User: An arginine sits in a loop of my target, a HigA family addiction module antitoxin from an unclassified Caballeronia, and a 94-residue minibinder is designed to lie against it.

Target: MQTHPARTPGTALKDLLEKNQLKQSEAAKKLEISEALLSLMIKDKARITTDMAVKIERVIGGSADQLVYPQLVADLAKAREAA

Starting binder: SDSDREIKREIEDLLEFAKFLKGEAKALAEAREAGGGGDGGGDYSAEEIKDVVEDMEEFLEKWKKAADDEEIIKLIKEFEKVIEEIKKLLKKLN

Predicted complex (target, then binder):
Amino acid sequence: MQTHPARTPGTALKDLLEKNQLKQSEAAKKLEISEALLSLMIKDKARITTDMAVKIERVIGGSADQLVYPQLVADLAKAREAA
Amino acid sequence: SDSDREIKREIEDLLEFAKFLKGEAKALAEAREAGGGGDGGGDYSAEEIKDVVEDMEEFLEKWKKAADDEEIIKLIKEFEKVIEEIKKLLKKLN
């Protein structure tokens, strides 16, 4: 079992909420999405779109780049494997 | 009520996502049939889609137990249909 989770969009989002002392229910209200969708994003089961990343930055804070960058790295890794 | 509105929002959010995943699964199945060896060009693997569907089925069970409104029941049935379609597509990839 890993003792240090890899950086992912979901872990970055979770860290952002913790830094802002926001519960998932509060963050979901601010973002105008359901808690279920937010939970899936934190679990890395739903992707964080660029539009959503900018909305998170605007409404909660942090940097949209820090949410999107791990997704880009993962996407490139997948593309390299498919080639 | 507030509870009903929250359930409806959850179903609508996840239904939109489920329809997206159906598109992803369809692209994977088409790429397999084309023999290109690609992954369909999408963002989700078959295994990732399966994992999300398992979580969605847990939400579905919760909604069914709490649902008492005709509009919500209609949305639940629409969601079930999309989930069944995704599962059909995933079976083609096995």

How do they meet?

Model: The structures and binding changes here are a model's predictions, not observations. A binder loop meets that arginine, target R47, while binder helices 1 and 2 cover target S34, A36, L37, L40, K45 and A46. Every change is in the binder.

User: Take G37R, D43Q, D55S and F59Y. G37 has no steady contact, D43 forms a salt bridge with target R47, D55 pairs with target K43 and K45, and F59 rests on target A36 and L40. Is affinity left intact?

Model: Predicted affinity actually increases, making this the working design. Q43 hydrogen-bonds to target R47 and S55 to target K45, which also gains a salt bridge from binder D51. Y59 keeps target A36, and R37 makes no lasting contact. Neutral polar groups seem able to serve these basic residues.

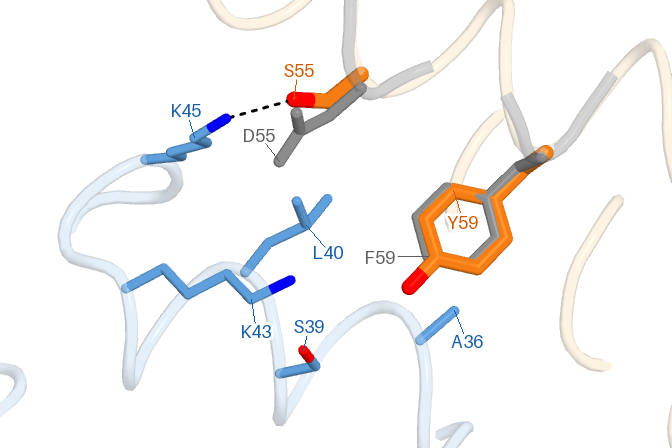
D55S and F59Y near target A36, L40, K43 and K45, with old side chains gray, new ones orange and target residues blue. These views use one predicted model apiece and draw its polar contacts as dashes; the text counts only contacts that most of the models share.

User: In the binder, Q43 and Y44 hydrogen-bond to target R47, and E48 pairs with target K78. Does the Q43N, Y44N, E48N design bind less well?

Model: Yes, far less well by prediction, with no reliable pose. Asparagine has neither tyrosine's broad ring nor glutamate's charge, and either loss could matter.

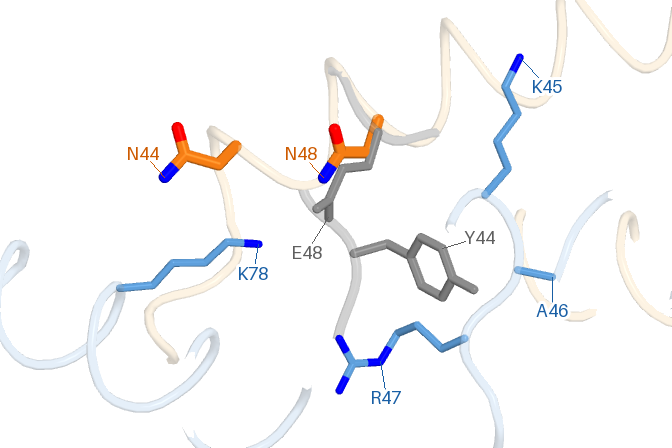
Y44N and E48N laid onto the earlier pose, near target R47 and K78.

User: Binder F17 lies against target L40 and A46, V52 against target K45, and Y59 against target A36. Do F17Q, V52E and Y59Q strengthen or weaken the complex?

Model: They greatly weaken the modelled complex, leaving its arrangement uncertain. Polar replacements probably cover this largely nonpolar surface poorly.

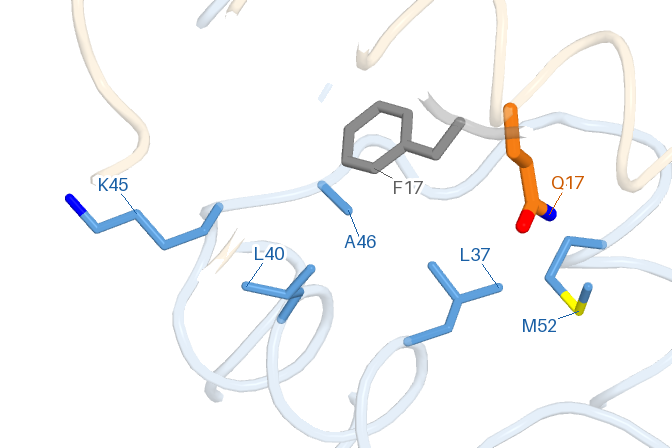
F17Q near target L37, L40 and A46.

User: Summarise the consequence of E10A and Q43S, where E10 touches target S34 and A36, and Q43 hydrogen-bonds to target R47.

Model: Predicted binding is essentially unaltered, so the working design stays. A10 only grazes its neighbours, S43 touches target R47 without the hydrogen bond, and binder L14 gains target L40. Neither longer side chain appears essential.

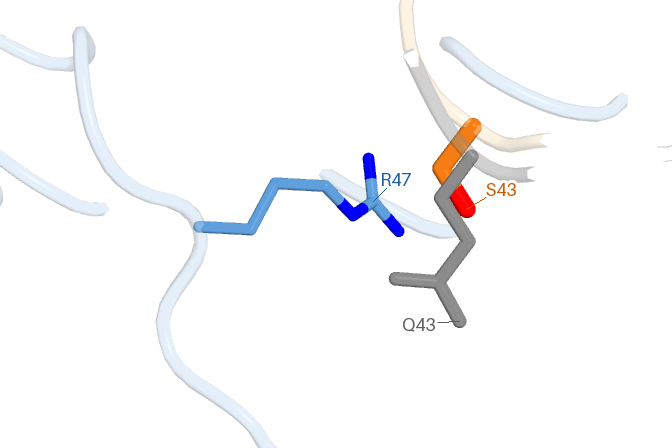
Q43S beside target R47.

User: Binder R9 hydrogen-bonds to the backbone of target E32, E10 touches target S34 and A36, and V52 meets target K45. Do R9H, E10Y and V52I compromise binding?

Model: Yes, severely in the prediction, which settles on no dependable pose. Histidine may lack the reach, or the bulkier tyrosine and isoleucine may crowd the interface.

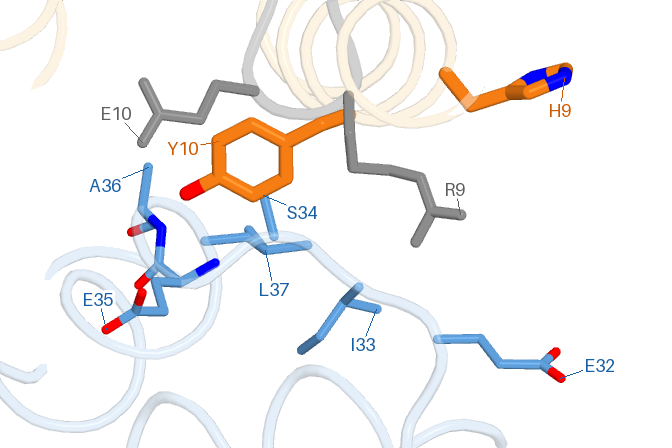
E10Y and R9H laid onto the earlier pose, near target E32, S34 and A36.

User: Will E10K, Y44I and E48S let the binder engage more strongly? The old residues contact target S34 and A36, R47, and K78, respectively.

Model: No, much less strongly, the model suggests, and placement is uncertain. Losing the ring and the acid again may leave target R47 and K78 poorly partnered.

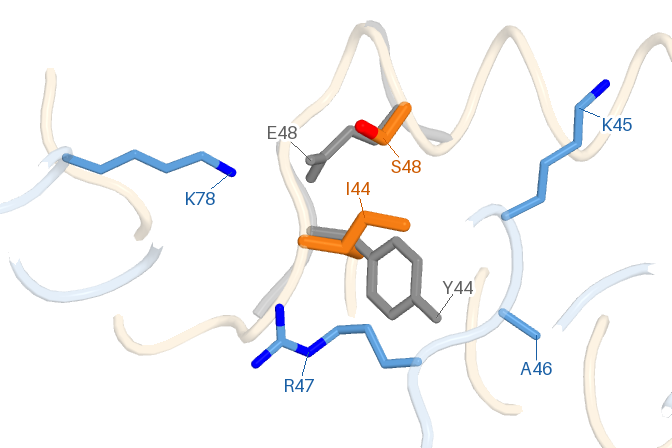
Y44I and E48S laid onto the earlier pose, near target R47 and K78.

User: Binder F17 covers target L40 and A46, and Q43 hydrogen-bonds to target R47. Does affinity stay intact with F17L and Q43S?

Model: Computed affinity rises, and both changes enter the working design. L17 only brushes target L40 and A46. S43 lies against target R47, and its backbone hydrogen-bonds to target K78. A smaller nonpolar residue at 17 may let the loop settle, though neither change is tested alone.

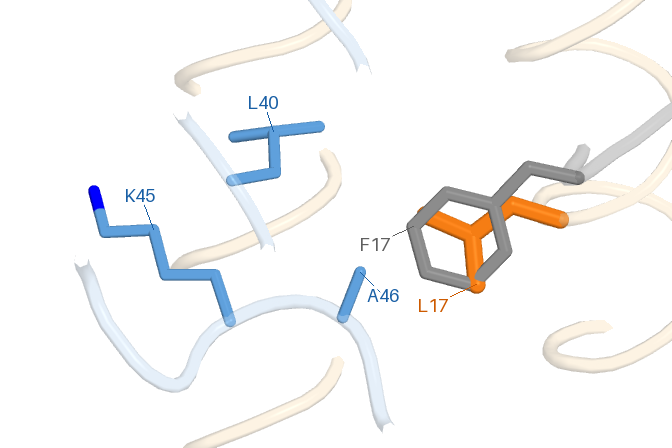
F17L near target L40, K45 and A46.

User: Does a design with E10A, L28Y, D39T and M56L bind less well? E10 touches target S34 and A36, D39 touches target A82, and the other two have no steady contact.

Model: No, it is predicted to bind better, and becomes the working design. A10, T39 and L56 make only glancing contacts, and Y28 no steady one. However, binder L14 now packs against target A36 and L37, and Y59 against target L40, so closer nonpolar packing may explain the gain.

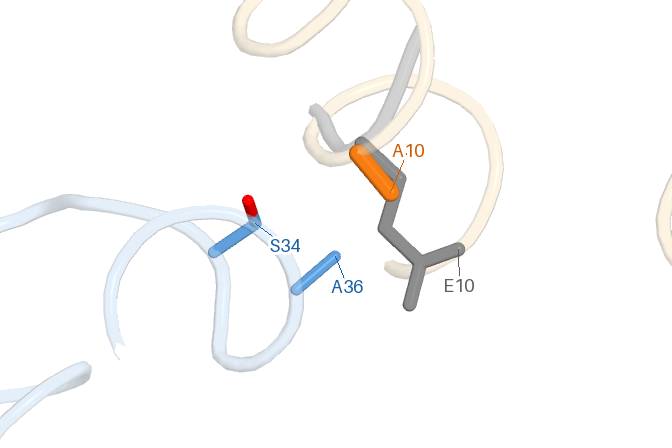
E10A beside target S34 and A36.

User: Binder R9 hydrogen-bonds to target E32, A10 grazes target S34 and A36, L17 touches target A46, and Y44 hydrogen-bonds to the backbone of target K45 and R47. Do R9D, A10K, L17Q and Y44K strengthen or weaken the complex?

Model: They weaken it sharply in the model, with no trustworthy pose. Repulsion is plausible, since D9 would approach acidic target E32, and K44 basic target R47.

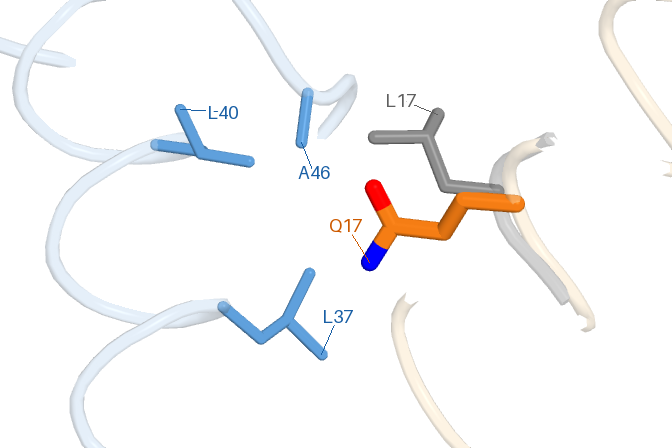
L17Q laid onto the earlier pose, near target L37, L40 and A46.

User: What follows from L17F, F20Y, E48M and L56A? L17 touches target A46, F20 and L56 brush target R47 and L40 respectively, and E48 pairs with target K78.

Model: Greatly reduced predicted binding, and an unresolved pose. Phenylalanine at 17 is accommodated in earlier designs, so suspicion falls more on the lost salt bridge or the other changes.

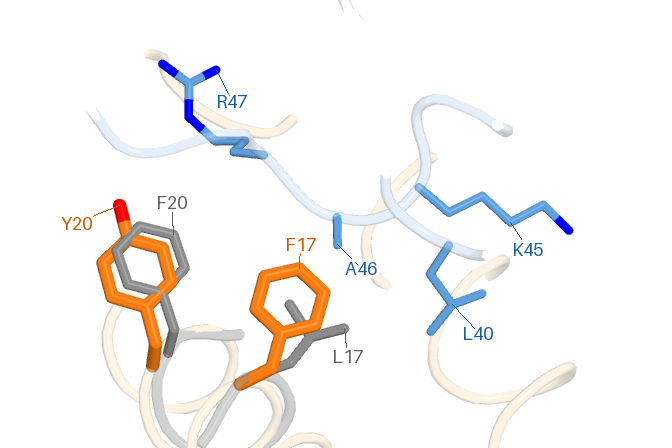
L17F and F20Y laid onto the earlier pose, near target L40, A46 and R47.

User: Do R9A, D13E, V52N and Y59H compromise binding? R9 and D13 hydrogen-bond to target E32 and S34 respectively, V52 meets target K45, and Y59 covers target A36 and L40.

Model: Yes, heavily, according to a prediction that cannot place the binder reliably. Aspartate bonds to both the backbone and side chain of target S34, a geometry that longer glutamate might spoil. Nonpolar cover probably shrinks too.

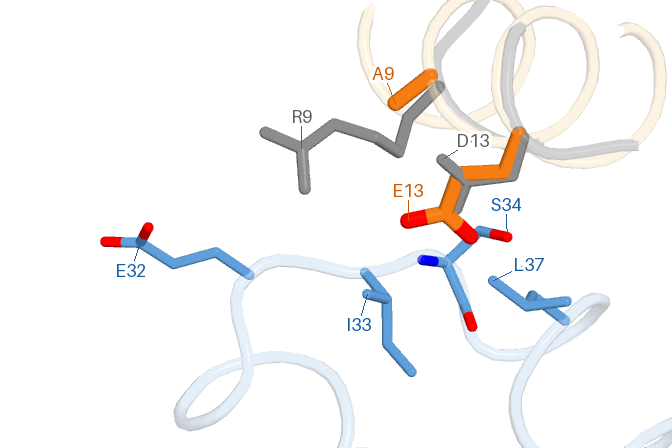
D13E and R9A laid onto the earlier pose, near target E32, S34 and L37.

User: Will R9Q, L17W, E48Q and Y59V give stronger engagement? In order, the old residues contact target E32 and S34, A46, K78, and A36 and L40.

Model: No, far weaker engagement is expected, with no clear pose. Tryptophan may be too large, valine too short, and glutamine cannot form a salt bridge.

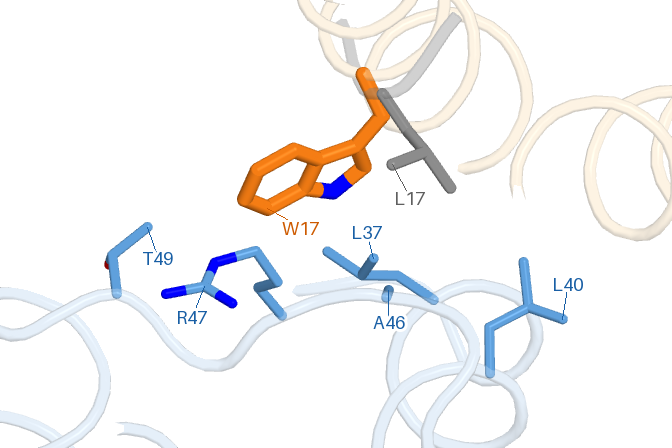
L17W laid onto the earlier pose, near target L40, A46 and R47.

User: Binder E12, E33 and S45 have no steady target contacts. Do E12L, E33R and S45T leave affinity intact?

Model: Predicted affinity increases, and all three join the working design. The new residues make no lasting contacts either, so contacts do not explain the gain.

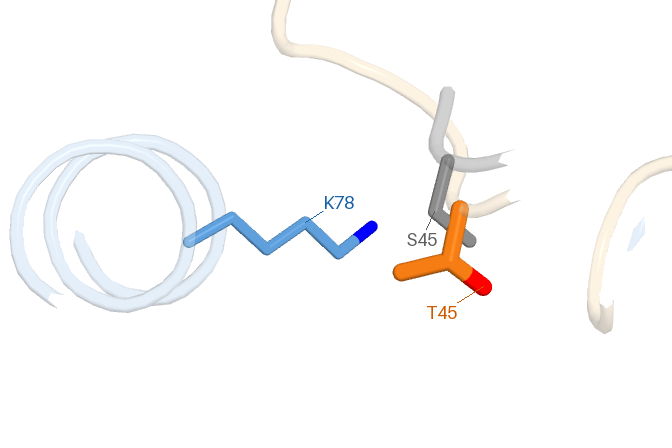
S45T with target K78.

User: Binder L14 sits on target A36, L37 and L40, L17 on target A46, and F20 and S43 on target R47. Does the L14Y, L17K, F20Q, S43D design bind less well?

Model: Yes, the model has it binding much less well and cannot position it dependably. The starting binder also has aspartate at 43, so extra bulk and charge on the nonpolar patch seem likelier causes.

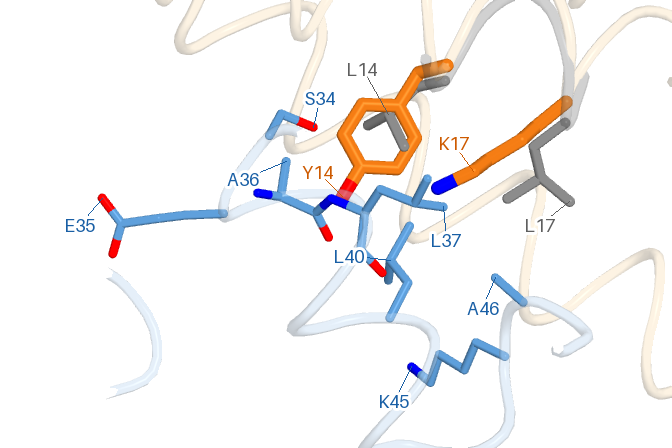
L14Y and L17K laid onto the earlier pose, near target A36, L37, L40 and A46.

User: Do K22R, T39I, G42V and A66K strengthen or weaken the complex? None of the old residues touches the target steadily.

Model: Neither, as predicted binding is about the same, and the working design stays. Only I39 grazes the target, at A82, so these positions seem peripheral.

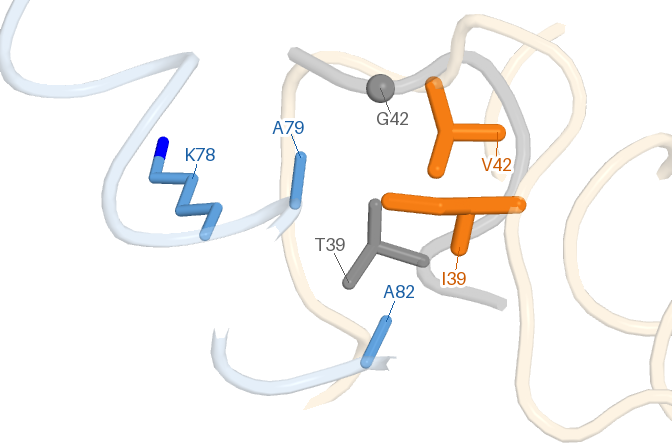
T39I and G42V near target K78, A79 and A82, with the old binder laid onto the new pose.

User: Summarise R9K, L17M, Y44W and D51E. R9 now rests on target I33 and S34, L17 touches target A46, Y44 holds target K45 and R47 by their backbone, and D51 pairs with target K45.

Model: Computed binding is greatly reduced. K9 adds a hydrogen bond to the backbone of target E32, and M17 reaches target L40. But W44 loses both backbone bonds, it and S43 leave target R47, and E51 gives up the salt bridge. Those losses probably outweigh the gains.

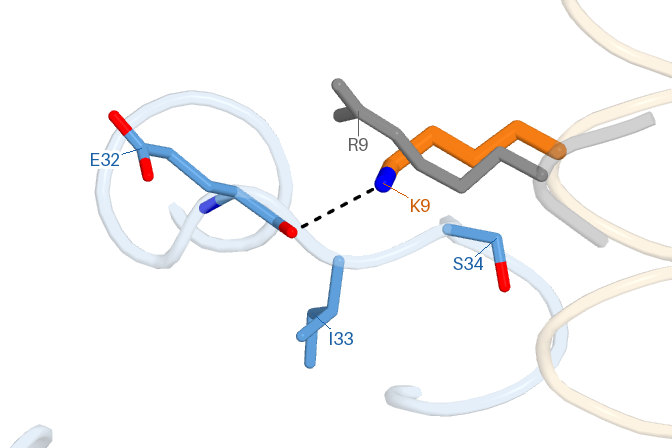
R9K near target E32, I33 and S34.

User: Which design comes out best, and what does this target want?

Model: The working design completed by E12L, E33R and S45T, which has a confidently modelled interface and is predicted to bind far better than the start.

Final binder: SDSDREIKRAILDLLELAKFLKGEAKAYAEARRAGGRGTGGGSYTAEEIKDVVESLEEYLEKWKKAADDEEIIKLIKEFEKVIEEIKKLLKKLN

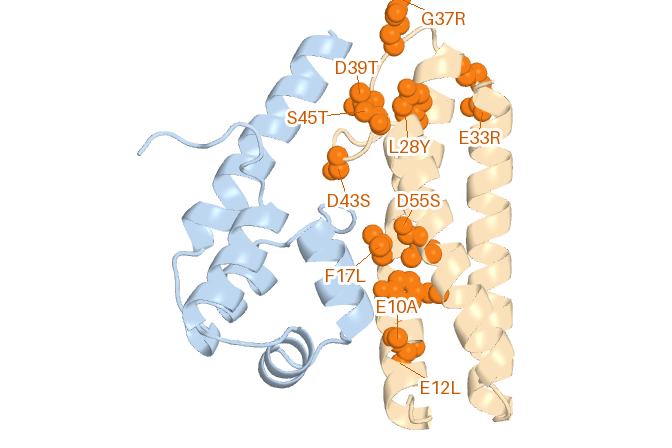
The final complex, target pale blue and binder pale orange, with side chains that differ from the start as orange spheres.

The predictions favor nonpolar cover for target A36, L37, L40 and A46, supplied by binder L14, L17 and the ring of Y59, with a small residue tolerated at 10. At one edge, binder D13 hydrogen-bonds to target S34, with R9 alongside. At the other, binder Y44 bonds to the target loop's backbone and joins F20 and S43 around target R47. The target's lysines suit well-placed acids, binder E48 for K78 and D51 for K45, supported there by V52 and S55.

The predictions argue against polar or oversized residues on the nonpolar patch, replacing Y44, and removing the charge at 48. Since the changes always come in groups, these are patterns, and no single change is proven responsible.